# Shaping a minibinder against a hexapeptide repeat protein

The starting design is a 94-residue minibinder that lays its strands against a transferase family hexapeptide repeat protein from Solirubrobacter. All structures and changes in binding described here are computed predictions, not measurements.

Target: MFNRRRVSKGPEARVHPTARIEVARGARVVLGRGAVLGPDARISALGGTVKVGAGARLGERVIVVSHAGVEIGEGALIGDWSAIEGAAPTFADPERPIAEQPQTRALVRIGAGATVGVHAVIGAGATIPAGASVAPYAVVRDATSRS

Starting design: MSKWRRYKGILVEEFPNGIVYVPIAAKNEKEKENLKKLKEELIELAKKGLNITIMEENGVVLVRIGYSPEEGLSEEEKEKALKEVSKLVEKYMQ

Computed backbone of the complex, before any changes:
């Protein structure tokens, strides 16, 4: 059963009054049982499915942008002001406009029970293993950290 | 579609949707240490509620002024953020 808003909220899911969910045509958001979106959190599902697993918690002002899907595992904790962004600018050449550099778009996976510290950026194509910890202020662009 | 412009001595790239990017790179080892301090202070601005995101890769710090990669700020909020960011960039990067 699918409603017209393309947002599915499980039992006891809690979306703070100042949080926002935007879902583009063809995209979907699924909030698992007891999932929590904190104050000023924002989910922009522009493509693919954003899945927030049961009991997962997005802190204050967490930004999620999906172009090819974002999967947040059961019980994952996403620290305040962190960004999960399924699109990332290429800025290897700071002398060139961002508009002239390619943009990466890919699925982001955050494993069950993972903890993402405050102000972290989890970028397109990253996979955070179940139970792993991402340090505050870290930028993670892929699971292997290869350049 | 995007437009380079100068804001208080800083070159920025402004997008029609209201997003602004501020790329900052160190030119030498002295500036590299200053860039680290700048990044820390930018993080403090974000903690105080300024709508910016700080990214770093290979010695380049990129500040995005906006709610998300897809949503920019109002002109008023953009100006406030640019003012605060430019002040810090000037302080550390001359």
């Amino acid at each position: 059963m699918f409603n017209r808003r393309r947002v599915s909220k499980g039992p006891e899911a809690r979306v703070h009054p100042t949080a926002r969910i935007e879902v583009a045509r063809g995209a979907r958001v699924v909030l698992g049982r007891g999932a929590v979106l904190g104050p000023d959190a924002r989910i922009s599902a522009l493509g693919g499915t954003v899945k927030v697993g049961a009991g997962a918690r997005l802190g204050e002002r967490v930004i999620v942008v999906s172009h090819a899907g974002v999967e947040i595992g059961e019980g994952a904790l996403i620290g305040d002001w962190s960004a999960i962004e399924g699109a990332a600018p290429t800025f290897a050449d700071p002398e060139r406009p961002i508009a002239e550099q390619p943009q990466t778009r890919a699925l982001v996976r955050i494993g069950a029970g993972a903890t993402v510290g405050v102000h972290a950026v989890i970028g397109a194509g990253a996979t955070i293993p179940a139970g792993a910890s991402v340090a505050p202020y870290a930028v993670v662009r892929d699971a292997t950290s290869r350049s | 579609m995007s437009k380079w412009r100068r804001y208080k001595g800083i070159l920025v790239e402004e997008f029609p949707n209201g997003i602004v990017y501020v790329p900052i790179a160190a030119k030498n080892e002295k500036e590299k240490e200053n860039l680290k301090k700048l990044k820390e202070e930018l993080i403090e601005l974000a903690k105080k509620g300024l709508n910016i995101t700080i990214m770093e890769e290979n010695g380049v710090v990129l500040v995005r002024i906006g709610y998300s990669p897809e949503e920019g700020l109002s002109e008023e909020e953009k100006e406030k953020a640019l003012k605060e960011v430019s002040k810090l960039v000037e302080k550390y990067m001359q």

The binder's F15, Y21, M55, V60 and L62 cover a nonpolar patch formed by target P89, F91, P94, I98 and A99. Binder E13 hydrogen-bonds to the target's backbone, while binder E57, R64 and E71 pair with target R141, E85 and R42, respectively. Each round changes the parent, meaning the best design so far, and every replacement is in the binder.

## Round 1: I54V

Problem: Binder I54, on strand 4, makes no lasting target contact. What does the smaller valine do?

Solution: Predicted binding is about the same, and the parent stays. V54 only grazes target V139, so the missing carbon probably matters little.

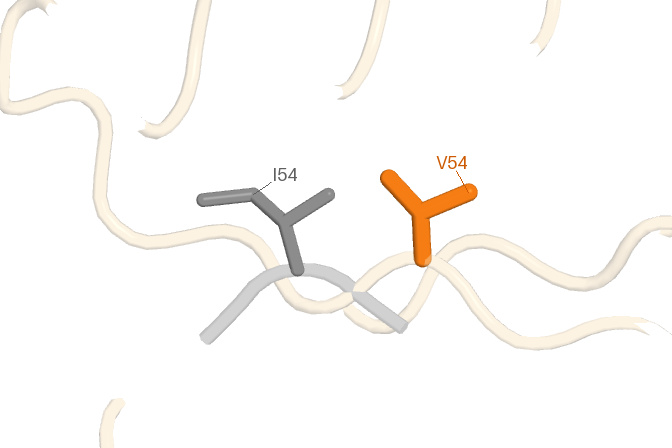
I54V, with the old side chain gray and the new one orange; target residues, blue in close-ups, are too distant to appear. These views use one predicted model apiece and draw its polar contacts as dashes; the text counts only contacts that most of the models share.

## Round 2: G66Y

Problem: Binder G66 lies in a loop without steady target contact. What follows from adding an aromatic ring?

Solution: The design is predicted to bind about as well, and is not kept. Y66 rests against target R42 and I63, but the pose shifts and binder E70 leaves target L46 and H67. Gains and losses may cancel.

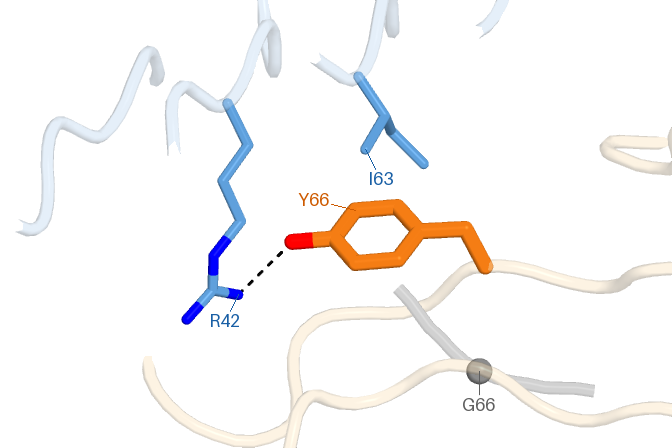
G66Y beside target R42 and I63.

## Round 3: L62R

Problem: Binder L62, on strand 5, nestles against target F91 and I98. How does arginine fare?

Solution: It is predicted to bind worse, so leucine stays. The complex cannot be placed reliably, but a charge plausibly suits this nonpolar patch poorly.

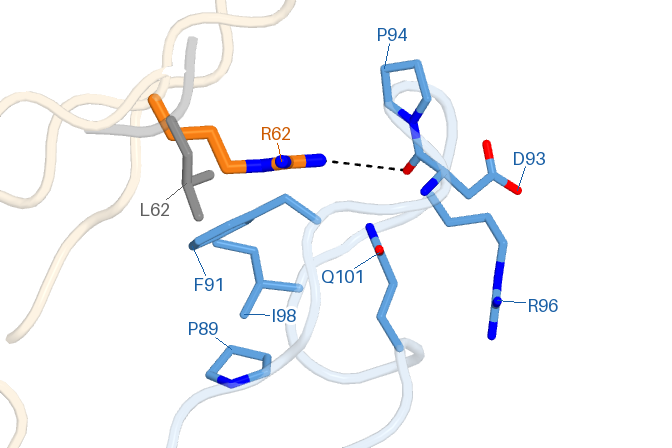
L62R among target residues including F91, P94 and I98.

## Round 4: E13S/I43A

Problem: Binder E13, on strand 2, touches target P97 and I98 and hydrogen-bonds to the backbone of target I98 and A99. Binder I43, in helix 1, brushes target Y137. What if both shrink?

Solution: Worse binding is predicted, and both are dropped. The pose is uncertain. Serine may be unable to keep the backbone bonds, but neither replacement is tested alone.

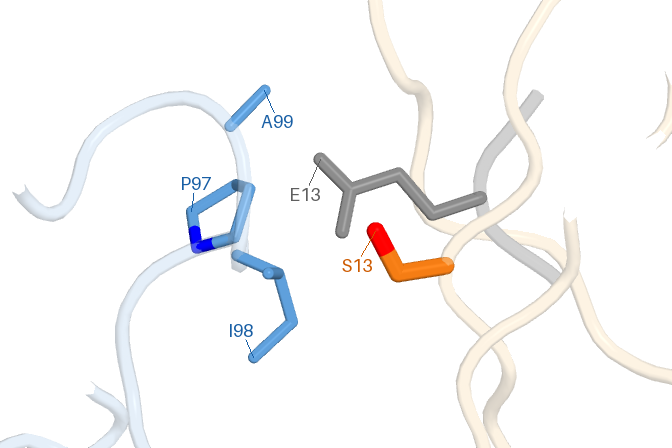
E13S with target P97, I98 and A99.

## Round 5: G49V

Problem: Binder G49, in a loop, has no regular partner on the target. What does valine change?

Solution: The variant is predicted to bind better and becomes the parent. V49 only skims target H119, but binder L50 now settles against that histidine. Binder P23 and E57 lose their links to target P94 and R141. Valine may restrict the loop in a way that presents L50.

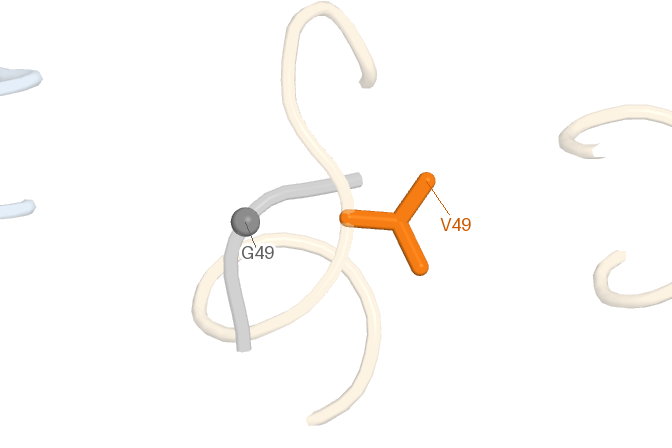
G49V, with the old binder laid onto the new pose and no target residue near enough to draw.

## Round 6: E56D/R64K

Problem: Binder E56, on strand 4, grazes target F91, and binder R64, on strand 5, forms a salt bridge with target E85. Do shorter side chains of the same charge make a difference?

Solution: The pair is predicted to bind worse and is set aside. K64 keeps the bridge, and D56 lightly touches target F91 and R141. However, binder L50 leaves target H119, binder M55 and L62 leave target P89, and binder E70 nears the like-charged target E22. These shifts may explain the cost, which cannot be assigned to either replacement.

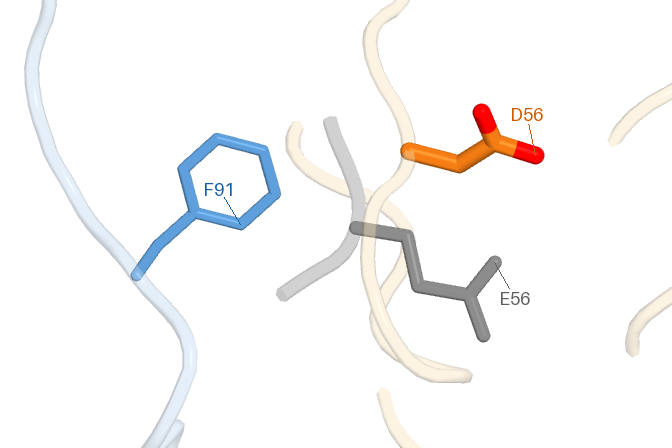
E56D next to target F91.

## Round 7: E13Q

Problem: Binder E13 hydrogen-bonds to the backbone of target I98 and A99. How does glutamine, its neutral counterpart, compare?

Solution: It is predicted to bind far worse, with no dependable pose, so glutamate remains. Those target residues lie in a helix, whose exposed backbone NH groups probably favor a negative charge. Serine lacks that charge too.

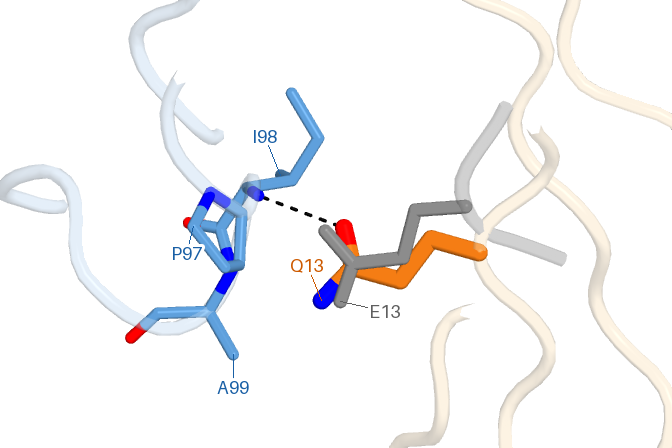
E13Q facing target P97, I98 and A99.

## Round 8: R64N

Problem: Binder R64 pairs with target E85. What happens with asparagine?

Solution: Far worse binding is predicted, and arginine stays. No trustworthy pose emerges, but a short, neutral side chain cannot form the salt bridge, which is the likely cost.

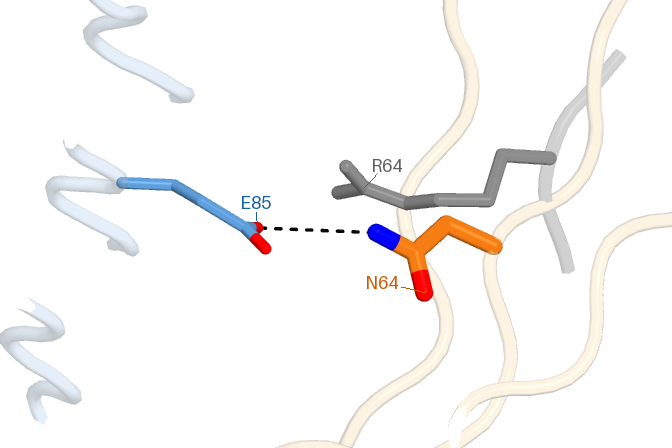
R64N opposite target E85.

## Round 9: E77T

Problem: Binder E77, in helix 2, has no persistent target contact. Does threonine matter here?

Solution: The design is predicted to bind worse and is discarded. T77 finds no partner either, so contacts offer no explanation. Threonine's branched side chain may suit the helix less well.

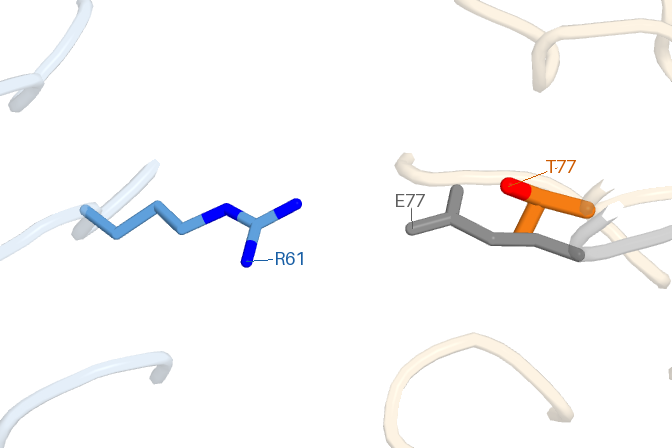
E77T with target R61.

## Round 10: S2G/Y67S

Problem: In the binder's loops, S2 brushes target P97 and A99, and Y67 leans on target R61. What does trimming both do?

Solution: This variant is predicted to bind far worse, and the parent stands. G2 grazes target A99 and S67 grazes target I63. Binder E57 regains its bridge to target R141, but binder M55 and L62 leave target P89. Reduced packing may be responsible, though the two replacements' shares are unknown.

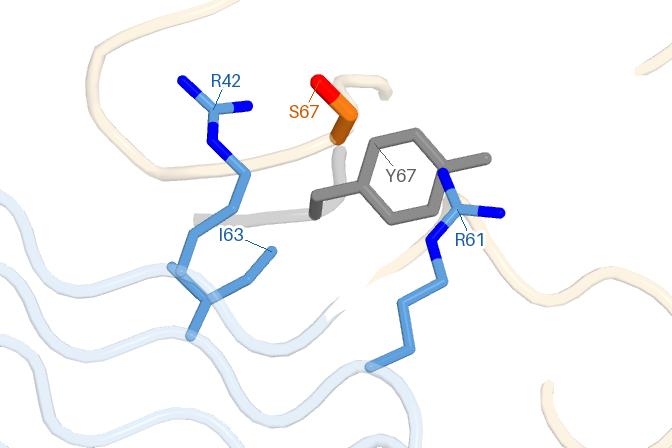
Y67S near target R42, R61 and I63.

## Round 11: Y67E

Problem: Binder Y67 lies against target R61. How does a negative charge fare in its place?

Solution: Predicted binding is worse, so tyrosine stays. E67 forms a salt bridge with target R42, and binder P23 returns to target P94. These gains apparently fail to repay the loss of the ring, which serine also lacks.

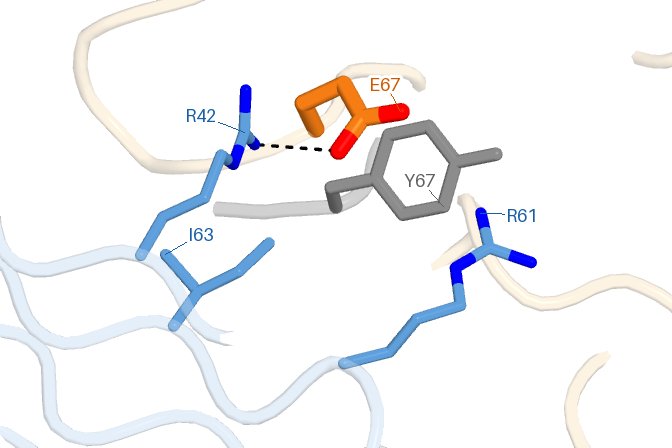
Y67E alongside target R42, R61 and I63.

## Round 12: W4R/I43L

Problem: Binder W4, on strand 1, rests on target P97, while binder I43 has no steady contact in this parent. What do arginine and leucine bring?

Solution: The design is predicted to bind better, and both replacements carry forward. R4 still touches target P97 and adds a hydrogen bond to the backbone of target E95. Binder E57 again pairs with target R141, while L43 stays off the interface. Arginine's bond to a backbone oxygen could contribute, but neither replacement is isolated.

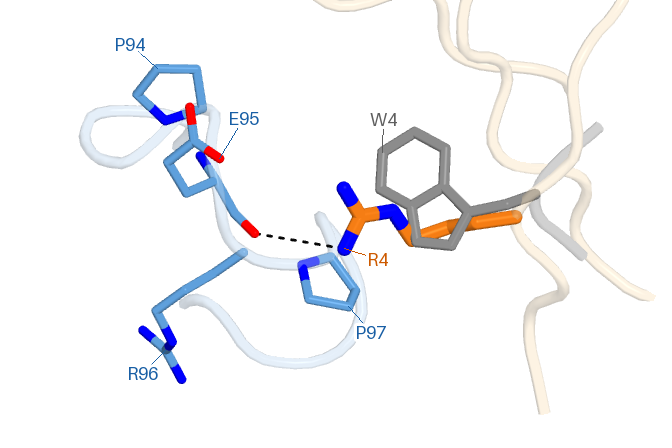
W4R with target P94, E95, R96 and P97.

## Round 13: E70L

Problem: Binder E70, in a loop, touches target L46 and hydrogen-bonds to target H67. What if it becomes nonpolar?

Solution: Essentially no change in binding is predicted, and glutamate is retained. L70 sits against target L46 and V65, perhaps trading the hydrogen bond for packing of similar worth.

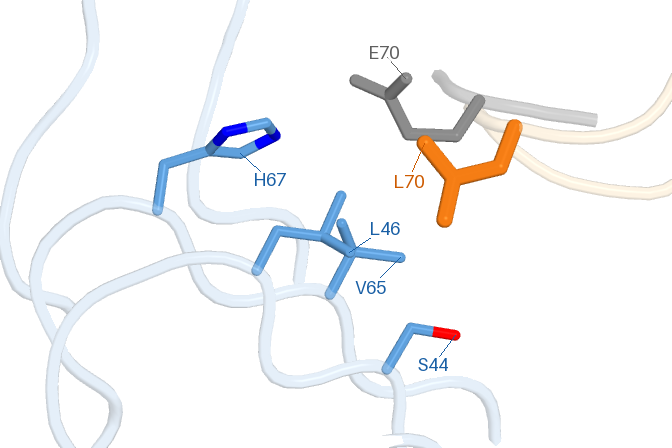
E70L among target S44, L46, V65 and H67.

## Round 14: I65L

Problem: Binder I65, on strand 5, makes no lasting target contact. What does its isomer leucine do?

Solution: Better binding is predicted, making this the parent. L65 also lacks a target partner, but binder V49 gains a backbone hydrogen bond to target H119, and binder M55 meets target R141. Binder N51 and Y67 both release target R61. The effect seems indirect, possibly through the binder's internal packing.

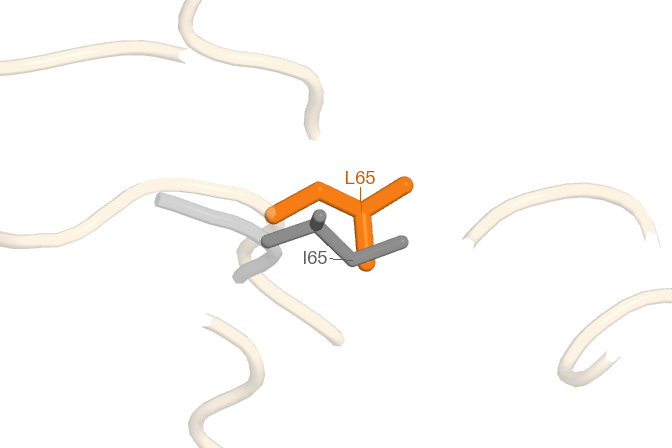
I65L, with no target residue close enough to show.

## Round 15: K47V

Problem: Binder K47, in helix 1, lies against target Y137. How does valine compare?

Solution: It is predicted to bind far worse, so lysine remains. V47 still touches target Y137, but binder V49 loses its bond to target H119. A branched residue may disturb the helix and the loop that follows.

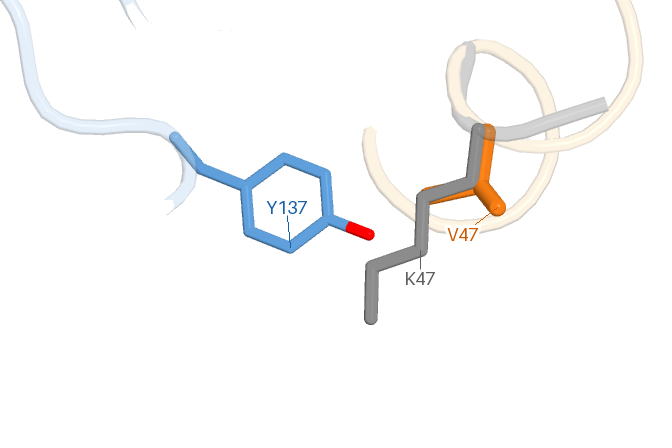
K47V beside target Y137, with the old binder laid onto the new pose.

## Round 16: A25G

Problem: Binder A25, in a loop, sits against target P94. What does removing its methyl group do?

Solution: The variant is predicted to bind better and is kept. G25 only brushes target P94, so contacts do not explain the gain. Glycine may let the loop relax.

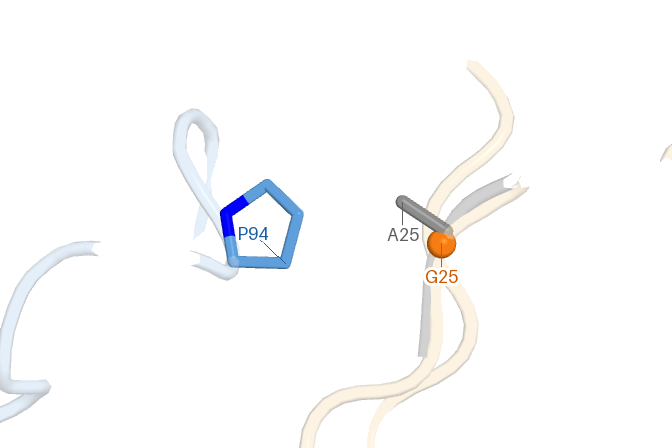
A25G next to target P94.

## The resulting design: W4R/A25G/I43L/G49V/I65L

The best design overall is predicted to bind far better than the start, and its interface is modelled with confidence.

Final design: MSKRRRYKGILVEEFPNGIVYVPIGAKNEKEKENLKKLKEELLELAKKVLNITIMEENGVVLVRLGYSPEEGLSEEEKEKALKEVSKLVEKYMQ

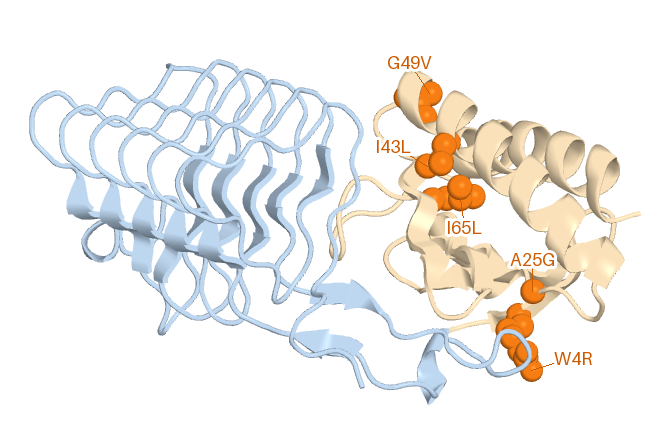
The final complex, with the target pale blue, the binder pale orange and side chains that differ from the start as orange spheres.

## What this target wants

The predictions favor nonpolar binder side chains at 15, 21, 55, 60 and 62 over the target patch around F91 and I98, though only position 62 is probed. Around these, they favor binder glutamate at 13 for the backbone of target I98 and A99, and arginine at 64 for target E85. Binder R4, introduced together with L43, adds a bond to the backbone of target E95.

They also favor binder K47, V49 and L50 around target H119, along with L65 and G25, which probably act through the binder's shape. Binder positions 54, 66 and 70 tolerate the replacements tried. The predictions argue against putting arginine at binder position 62, neutralizing 13 or 64, removing the ring at 67, or placing valine at 47 or threonine at 77 in the binder's helices.